Side-chain edits at the interface of a nanobody and an archaeal KH domain-containing protein

The target is an archaeal KH domain-containing protein, with the sequence: MAFFKDKTGVSPINCIGVNGSIIFVVESGSAKKAVGQNGEKVKAISSALKKDIKIVERGKTMEDTIEKFIYPIPFNSSKVVKGTLAILLKNPEDRKKLNGNGRKTLRQLRELVKMYHQNVRSVQLL

The starting binder is a nanobody, numbered sequentially along its chain: QVQLQESGGGLVQAGGSLRLSCAASGSIGSDSNMGWYRQAPGKQREFVAISFLEIEFYAGSVKGRFTISRDNAKNTVYLQMNSLEPEDTAVYYCNVVQNDQSYWGQGTQVTVSA

Backbone model:
């Protein structure tokens, strides 16, 4: 937390570790400052921590955050049921785009949405 | 490997009803999603309804007229279609998603005449 602020000038709301990646959650409007010109601040942090770094702005709702995180893939709705985040994609063919790279994006999203629903343990694309 | 067999399509007058069935063969987990999509001539396949766990999802155009139900003991999903309109004319496809794999049936034709 303090290391990130020293390098970027932005105080993160949260820091989420997901297998080889770290997600820093910042307030809306702060991402450009945290990333820096041409991403130089993020690159410096990535090199120092030897991790892939993502900067995510917190949405007002879980669906706002999902929308930004999976952009440009559209979805119709989402709901948490029995510990599963169910996402109804607009186009079923887009399931392949989100299931790629060993489901890295969906694992990151699972951890990210815990700021809204602490008990989420899986993600299912409908 | 999952194989899907749709039935119950046909020709019906506007205002009428049909019930579609889709029986799945093979091993289906109770937490798989099962549902219906449809495709009219010259259009993209569109979502109709999905059953996942204890939750049902509907396209806005069919909400209140269509009801999805699921019999896990028979590995079968149903679509009760009431108050049918000519715009509901399409091939209706059963879809199952399990273990990140999507399975599709061959489709059943529904034709709604004015």
């Amino acid at each position: 937390m303090a290391f990130f602020k020293d390098k970027t000038g932005v105080s993160p709301i949260n820091c989420i570790g997901v297998n080889g990646s770290i997600i820093f959650v910042v307030e809306s409007g702060s991402a450009k400052k945290a990333v820096g010109q041409n991403g130089e601040k993020v690159k410096a942090i990535s090199s120092a921590l030897k991790k892939d770094i993502k900067i995510v702005e917190r949405g007002k709702t879980m669906e706002d955050t999902i929308e930004k995180f999976i952009y440009p893939i559209p979805f119709n709705s989402s709901k948490v049921v029995k510990g599963t985040l169910a996402i109804l994609l607009k186009n079923p063919e887009d399931r392949k785009k989100l299931n790629g790279n060993g489901r890295k994006t969906l694992r990151q999203l699972r951890e990210l949405v815990k700021m809204y629903h602490q008990n989420v343990r899986s993600v299912q694309l409908l | 490997q999952v194989q899907l067999q749709e039935s119950g399509g046909g020709l019906v007058q506007a205002g009428g009803s049909l019930r579609l069935s889709c029986a799945a063969s093979g091993s289906i987990g109770s937490d798989s999603n099962m549902g219906w999509y449809r495709q009219a001539p010259g259009k993209q396949r569109e979502f109709v309804a999905i059953s996942f766990l204890e939750i049902e999802f509907y396209a806005g155009s069919v909400k209140g007229r269509f009801t999805i139900s699921r019999d896990n003991a028979k590995n079968t999903v149903y679509l009760q279609m009431n108050s049918l309109e000519p715009e509901d004319t399409a091939v209706y496809y059963c879809n199952v998603v399990q273990n990140d794999q999507s399975y599709w049936g061959q489709g059943t034709q529904v034709t709604v005449s004015a």

All structures and binding effects described here are computed predictions, not experimental findings.

Trial 1 changes F to L at position 52 and I to P at 55 in CDR2, with N to S at 95 and S to Y at 102 in CDR3. Predicted binding is much weaker. In the starting design, F52 lies against target strand residues V81, T84, A86, Q124 and L126, I55 touches V81, and N95 and S102 hydrogen-bond to the target's helical R95. The variant cannot be placed reliably, and no single edit can be blamed.

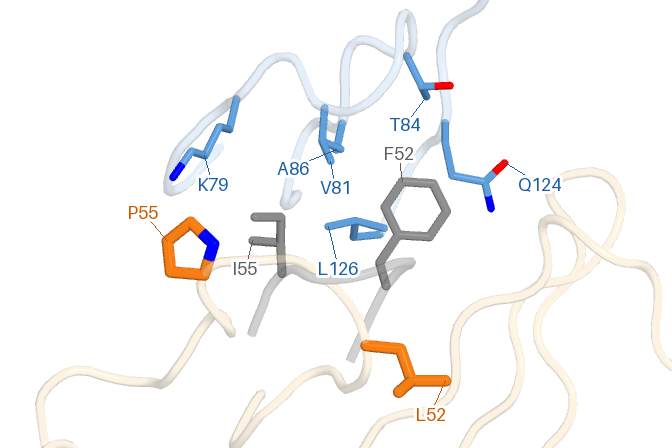
F52L and I55P are overlaid on the starting pose near target V81, A86 and L126, with old side chains gray, new ones orange and target residues blue. Here and below, any dashes link polar atoms that lie close in one sampled model; the description keeps to bonds found in a majority of the models.

Trial 2 changes I to F at position 50 in CDR2, and the calculation strongly disfavors it. I50 rests against target L126, whereas the variant has no dependable binding geometry. Both side chains are hydrophobic, so the likely difficulty is fitting a rigid ring into a space suited to isoleucine.

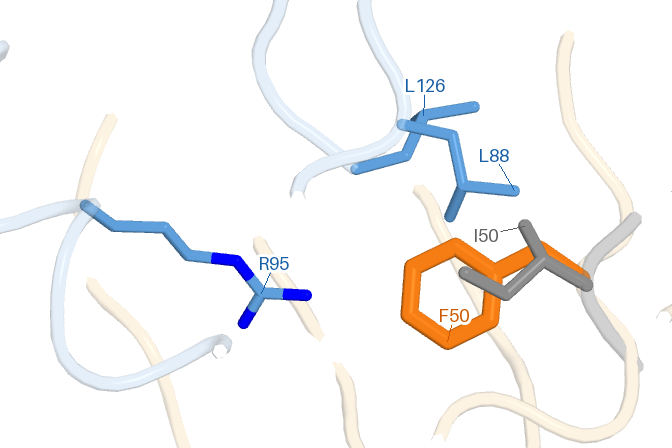
I50F is shown with target L88, R95 and L126.

Trial 3 combines I to T at position 50, F to N at 52, F to H at 57 and S to V at 102. It scores far below the starting design, still the running best. The three CDR2 residues all touch target L126 and all become more polar, while valine cannot reproduce the hydrogen bond from S102 to target R95. Either loss could explain why the model finds no convincing arrangement.

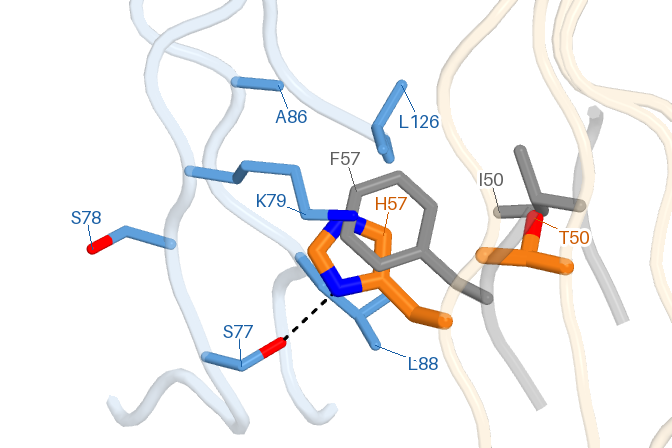
F57H and I50T are shown with target K79, A86, L88 and L126.

Trial 4 changes N to D at position 95. Predicted affinity is higher, and the variant becomes the running best. The hydrogen bond to target R95 turns into a salt bridge, suggesting that a negative charge is a better partner for the arginine than a neutral amide of similar size. In CDR1, N33 also shifts its hydrogen bond from the backbone of target L125 to Q124.

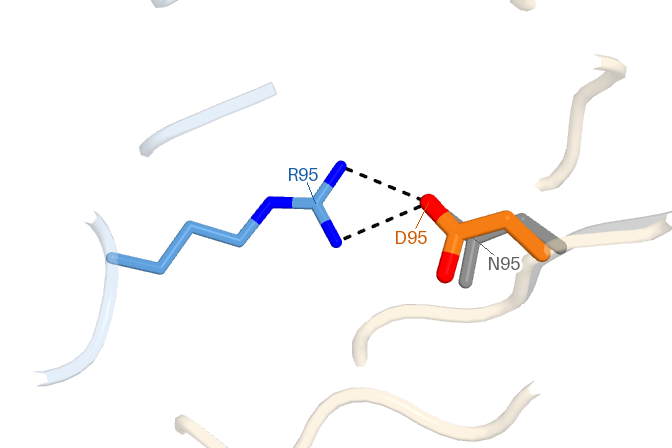
N95D is shown with target R95.

Trial 5 changes N to D at position 33, F to V at 52, I to P at 55 and S to G at 102. The set is predicted to be very harmful. It puts a charge where N33 meets target Q124 and L126, removes the F52 ring, constrains the CDR2 backbone near target V81 and deletes a hydroxyl that bonds to target R95. Without a reliable modelled complex, these possible causes remain entangled.

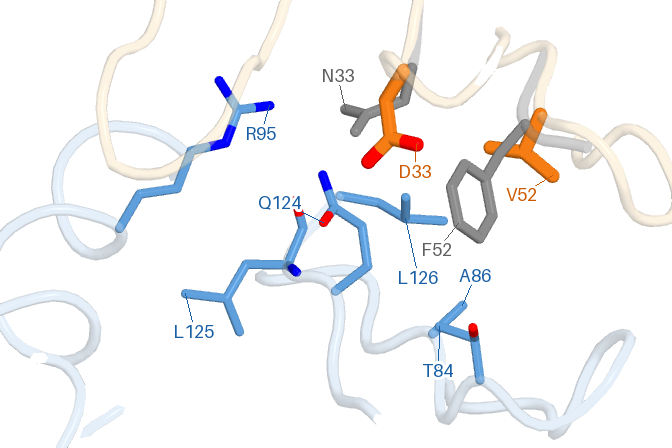
F52V and N33D are overlaid on the earlier design's pose near target T84, A86, Q124 and L126.

Trial 6 changes I to V at position 55 and, in CDR3, D to N at 95, N to D at 99 and S to G at 102. It scores about level with the running best, which is retained. V55 touches target K79 as well as V81, and binder position 99 has no consistent partner in either form. The salt bridge to target R95 reverts to a hydrogen bond, G102 only grazes that arginine, and N33 loses its bond to target Q124. The contacts do not explain why these losses cost so little.

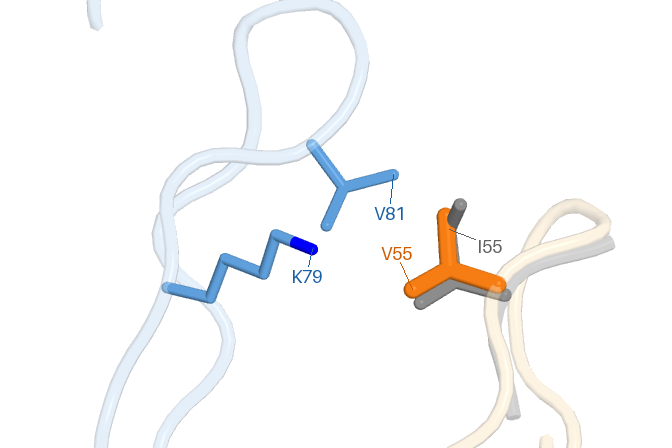
I55V is shown with target K79 and V81.

Trial 7 changes L to M at position 53 in CDR2. The edit is predicted to be harmless but brings no gain, and L53 stays. Both residues lie against target V81, which appears to accept a branched or a flexible hydrophobic neighbor equally well here.

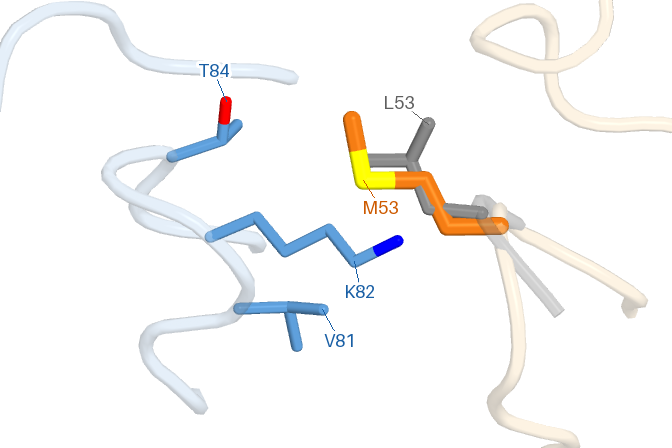
L53M is shown with target V81, K82 and T84.

Trial 8 changes F to M at position 57 and D to F at 100 in CDR3. Predicted affinity is essentially unchanged, and neither edit is kept. M57 trades target K79 and L126 for L88. F100 still touches target R103 but gives up the aspartate's salt bridge to it and the contact with target N99. New contacts, from F52 and E54 to target V81 and from I55 to K79, may offset these losses.

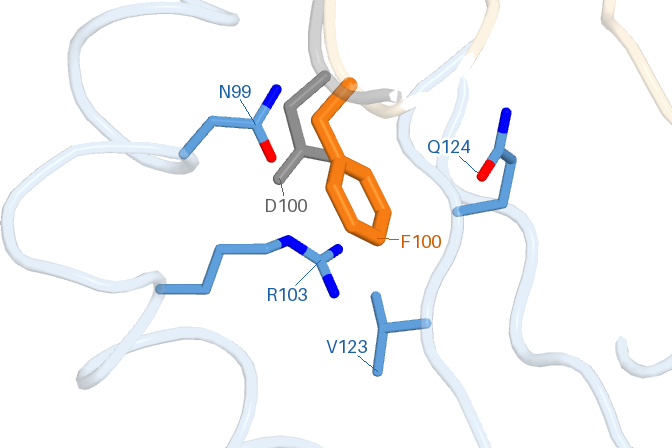
D100F is shown with target N99, R103, V123 and Q124.

Trial 9 changes only F to L at position 52, and it scores far below the running best. Where phenylalanine covers target T84, A86, Q124 and L126, leucine merely brushes A86, Q124 and L126. A backbone hydrogen bond from binder D31 to target Q124 replaces the bond from N33. Hydrophobicity alone seems insufficient: this strand surface probably needs the breadth of the ring. The edit could by itself account for trial 1.

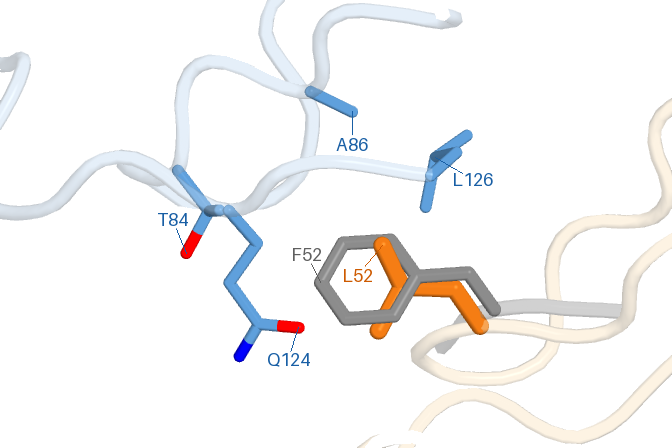
F52L is shown with target T84, A86, Q124 and L126.

Trial 10 changes N to G at position 33 and I to V at 55. The pair is favored by the calculation and carried forward. G33 gives up the contacts with target Q124 and L126, while V55 keeps V81. Binder N99 now forms a backbone hydrogen bond with target Q124, although D100 loses its salt bridge to target R103. Removing the side chain at 33 may let CDR3 settle against the strand, but neither edit is tested alone.

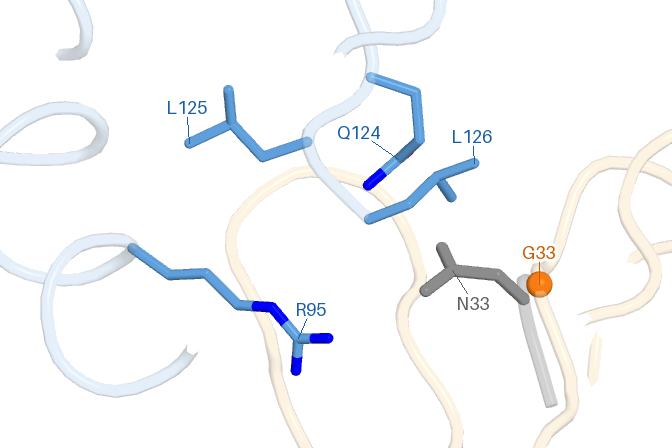
N33G is shown with target R95, Q124, L125 and L126.

Trial 11 changes V to I at position 55, F to W at 57, N to G at 99 and S to W at 102. Predicted binding is stronger, making this the running best. W57 keeps target K79 and L126 and extends over S77, S78, A86 and L88. W102 replaces a hydrogen bond to target R95 with packing against R95 and K96, whose long aliphatic stems suit an aromatic face. G99 preserves the backbone bond to target Q124, I55 adds K79 and E54 meets V81, while V97 leaves R95. The larger rings plausibly bury more surface, though the gain belongs to the edits as a group.

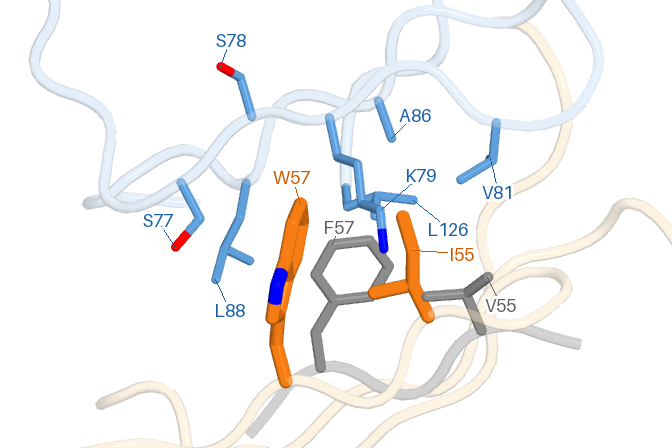
F57W and V55I are shown with target S77, S78, K79, V81, A86, L88 and L126.

Trial 12 changes W to F at position 57 and G to D at 99. Predicted affinity is lower. F57 retreats to target K79 and L126, whereas D99 maintains the backbone bond to target Q124. Binder E54, I55 and V97 lose target V81, K79 and L126, respectively, though W102 gains target N99. Reduced coverage of the strands is the more visible explanation, but a cost from the new charge cannot be excluded.

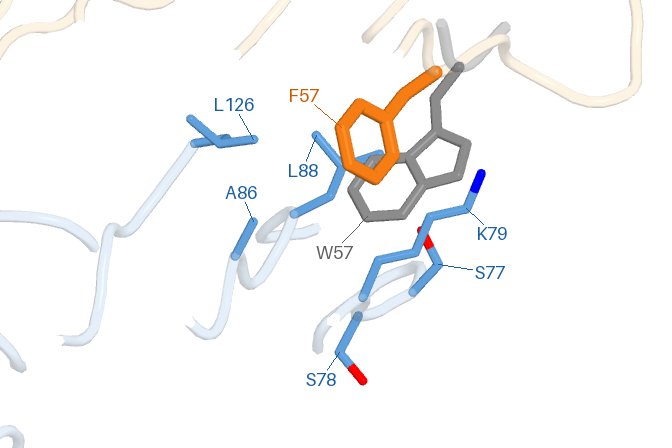
W57F is shown with target S77, S78, K79, A86, L88 and L126.

Trial 13 changes W to F at position 57 and V to I at 97 in CDR3. The calculation disfavors the pair. I97 adds target R95 to the valine's contact with L126, but F57 no longer reaches target S77, S78 or A86, and E54 leaves V81. The same decline with a different accompanying edit strengthens the inference that tryptophan matters at 57.

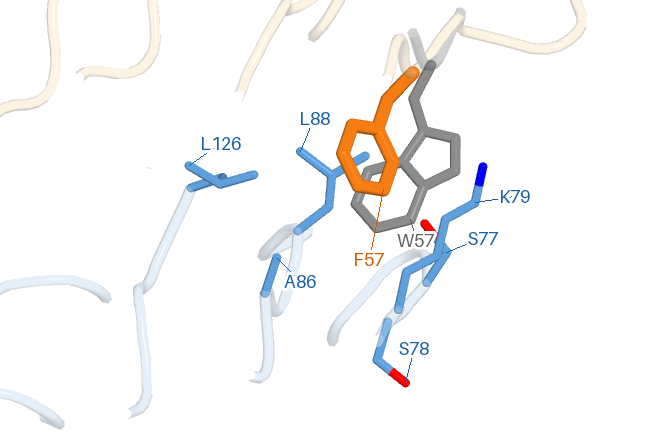
W57F is shown beside target S77, S78, K79, A86, L88 and L126.

Trial 14 changes F to R at position 52, W to F at 57, D to P at 95 and G to L at 99. Predicted binding is far weaker. The edits put a charge on the largely nonpolar patch around target A86 and L126, shrink the ring at 57, remove the salt bridge to target R95 and add bulk near Q124. No trustworthy complex emerges to separate these effects.

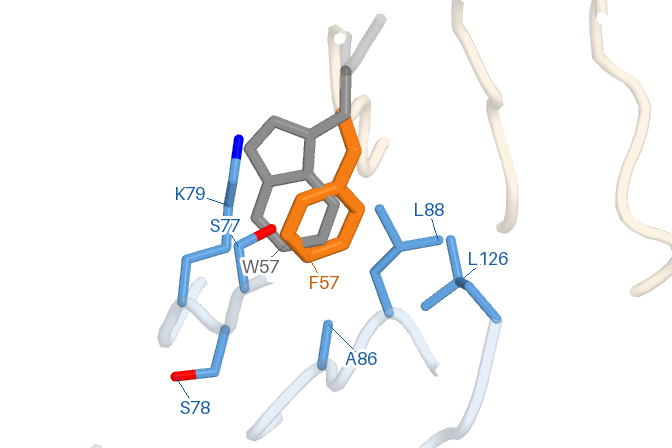
W57F is drawn with target S77, S78, K79, A86, L88 and L126.

Trial 15 changes I to K at position 50, I to D at 55, W to Y at 57 and D to Y at 100. Together they are predicted to be very harmful. K50 still touches target L126 but brings its positive charge close to target R95. D55 forms a salt bridge with target K79 and loses V81, and Y57 retains only L88 and L126. Y100 adds a backbone hydrogen bond to target N99 and reaches R103 and L106, while W102 exchanges target K96 for N99 and L125. The additions apparently cannot make up for charge repulsion and thinner packing on the strands.

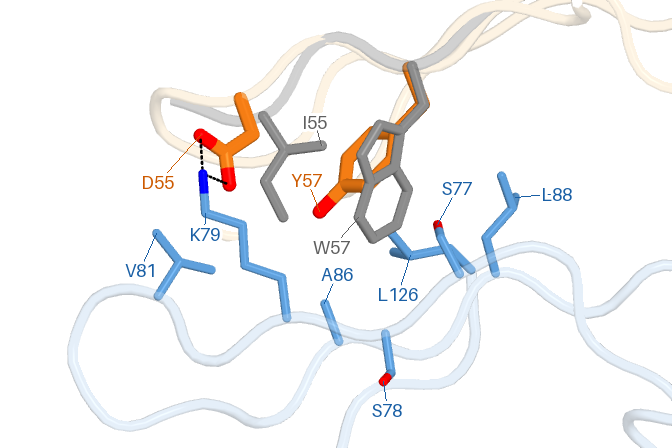
W57Y and I55D are shown with target S77, K79, V81, L88 and L126.

Trial 16 changes D to H at position 100 and W to Y at 102. The calculation is indifferent, and the running best stands. D100 simply touches target N99, whereas H100 touches and hydrogen-bonds to both N99 and R103. Y102 keeps target R95, loses K96 and hydrogen-bonds to target N99. The new polar bonds may do little more than replace bonds to water.

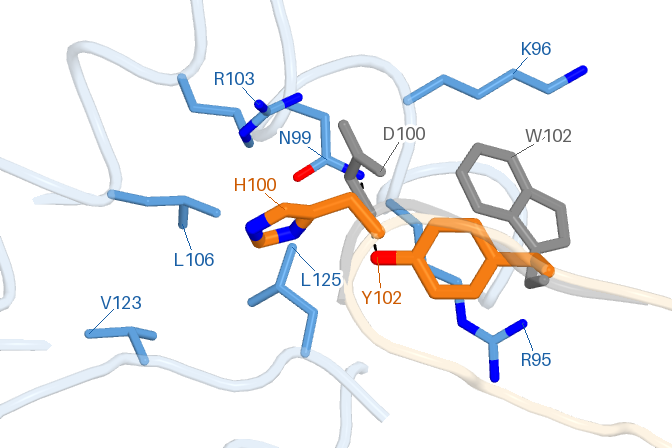
D100H and W102Y are shown with target R95, K96, N99 and R103.

Trial 17 changes only I to K at position 50, and predicted affinity is lower. The lysine stem keeps target L126 and adds L88, but its charge again sits near target R95, making repulsion a likely cause. W57 exchanges packing on target S77 and S78 for a hydrogen bond to S77, and L53 gains target K82. The decline is smaller than in trial 15, suggesting that the other edits there added to the cost.

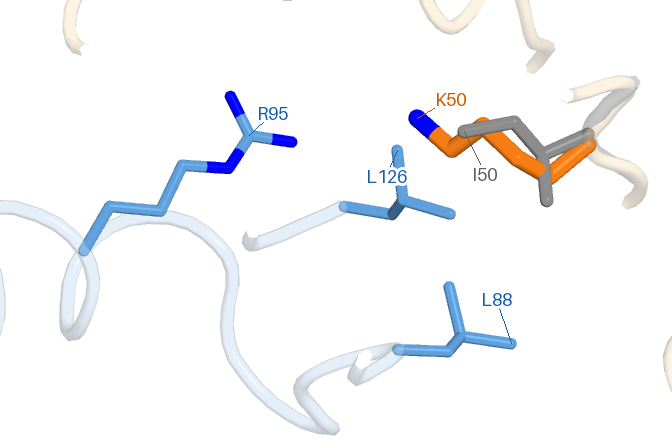
I50K is shown with target L88, R95 and L126.

The best design overall comes from trial 11 and scores far above the start, with a confidently modelled interface. It carries N to G at position 33, F to W at 57, N to D at 95, N to G at 99 and S to W at 102.

Its sequence is: QVQLQESGGGLVQAGGSLRLSCAASGSIGSDSGMGWYRQAPGKQREFVAISFLEIEWYAGSVKGRFTISRDNAKNTVYLQMNSLEPEDTAVYYCDVVQGDQWYWGQGTQVTVSA

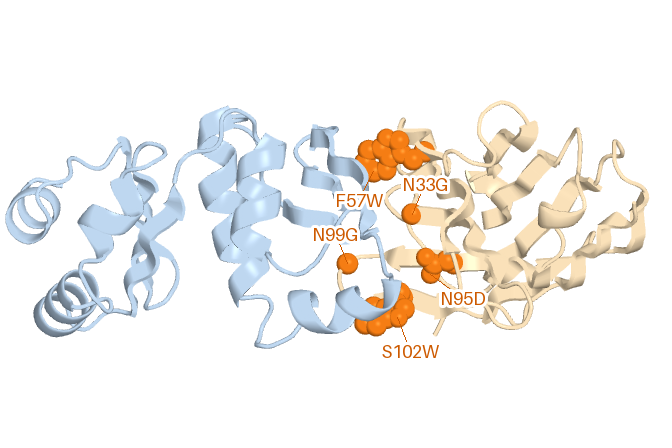
The whole final complex is shown with the target pale blue, the binder pale orange and side chains differing from the start as orange spheres.

Against this target, the predictions favor broad hydrophobic coverage of the strands by CDR2. Binder position 52 calls for phenylalanine over target T84, A86, Q124 and L126, and position 50 for isoleucine beside L126. Tryptophan appears best at 57, spanning target S77 to K79, A86, L88 and L126. Aliphatic residues at 53 and 55 cover target V81 and seem to allow some variation. Framework F47 meets target L88, and Y37 and W104 meet P92, although these positions are untested.

On the helical side, the predictions favor aspartate at binder position 95 to pair with target R95, and a large aromatic residue at 102 to lie against it. Glycines at 33 and 99 accompany the predicted gains, with position 99 forming a backbone hydrogen bond to target Q124, while position 100 appears permissive. The changes to avoid, by these calculations, are replacing the ring at 52, placing a ring or positive charge at 50, and probably shrinking the tryptophan at 57.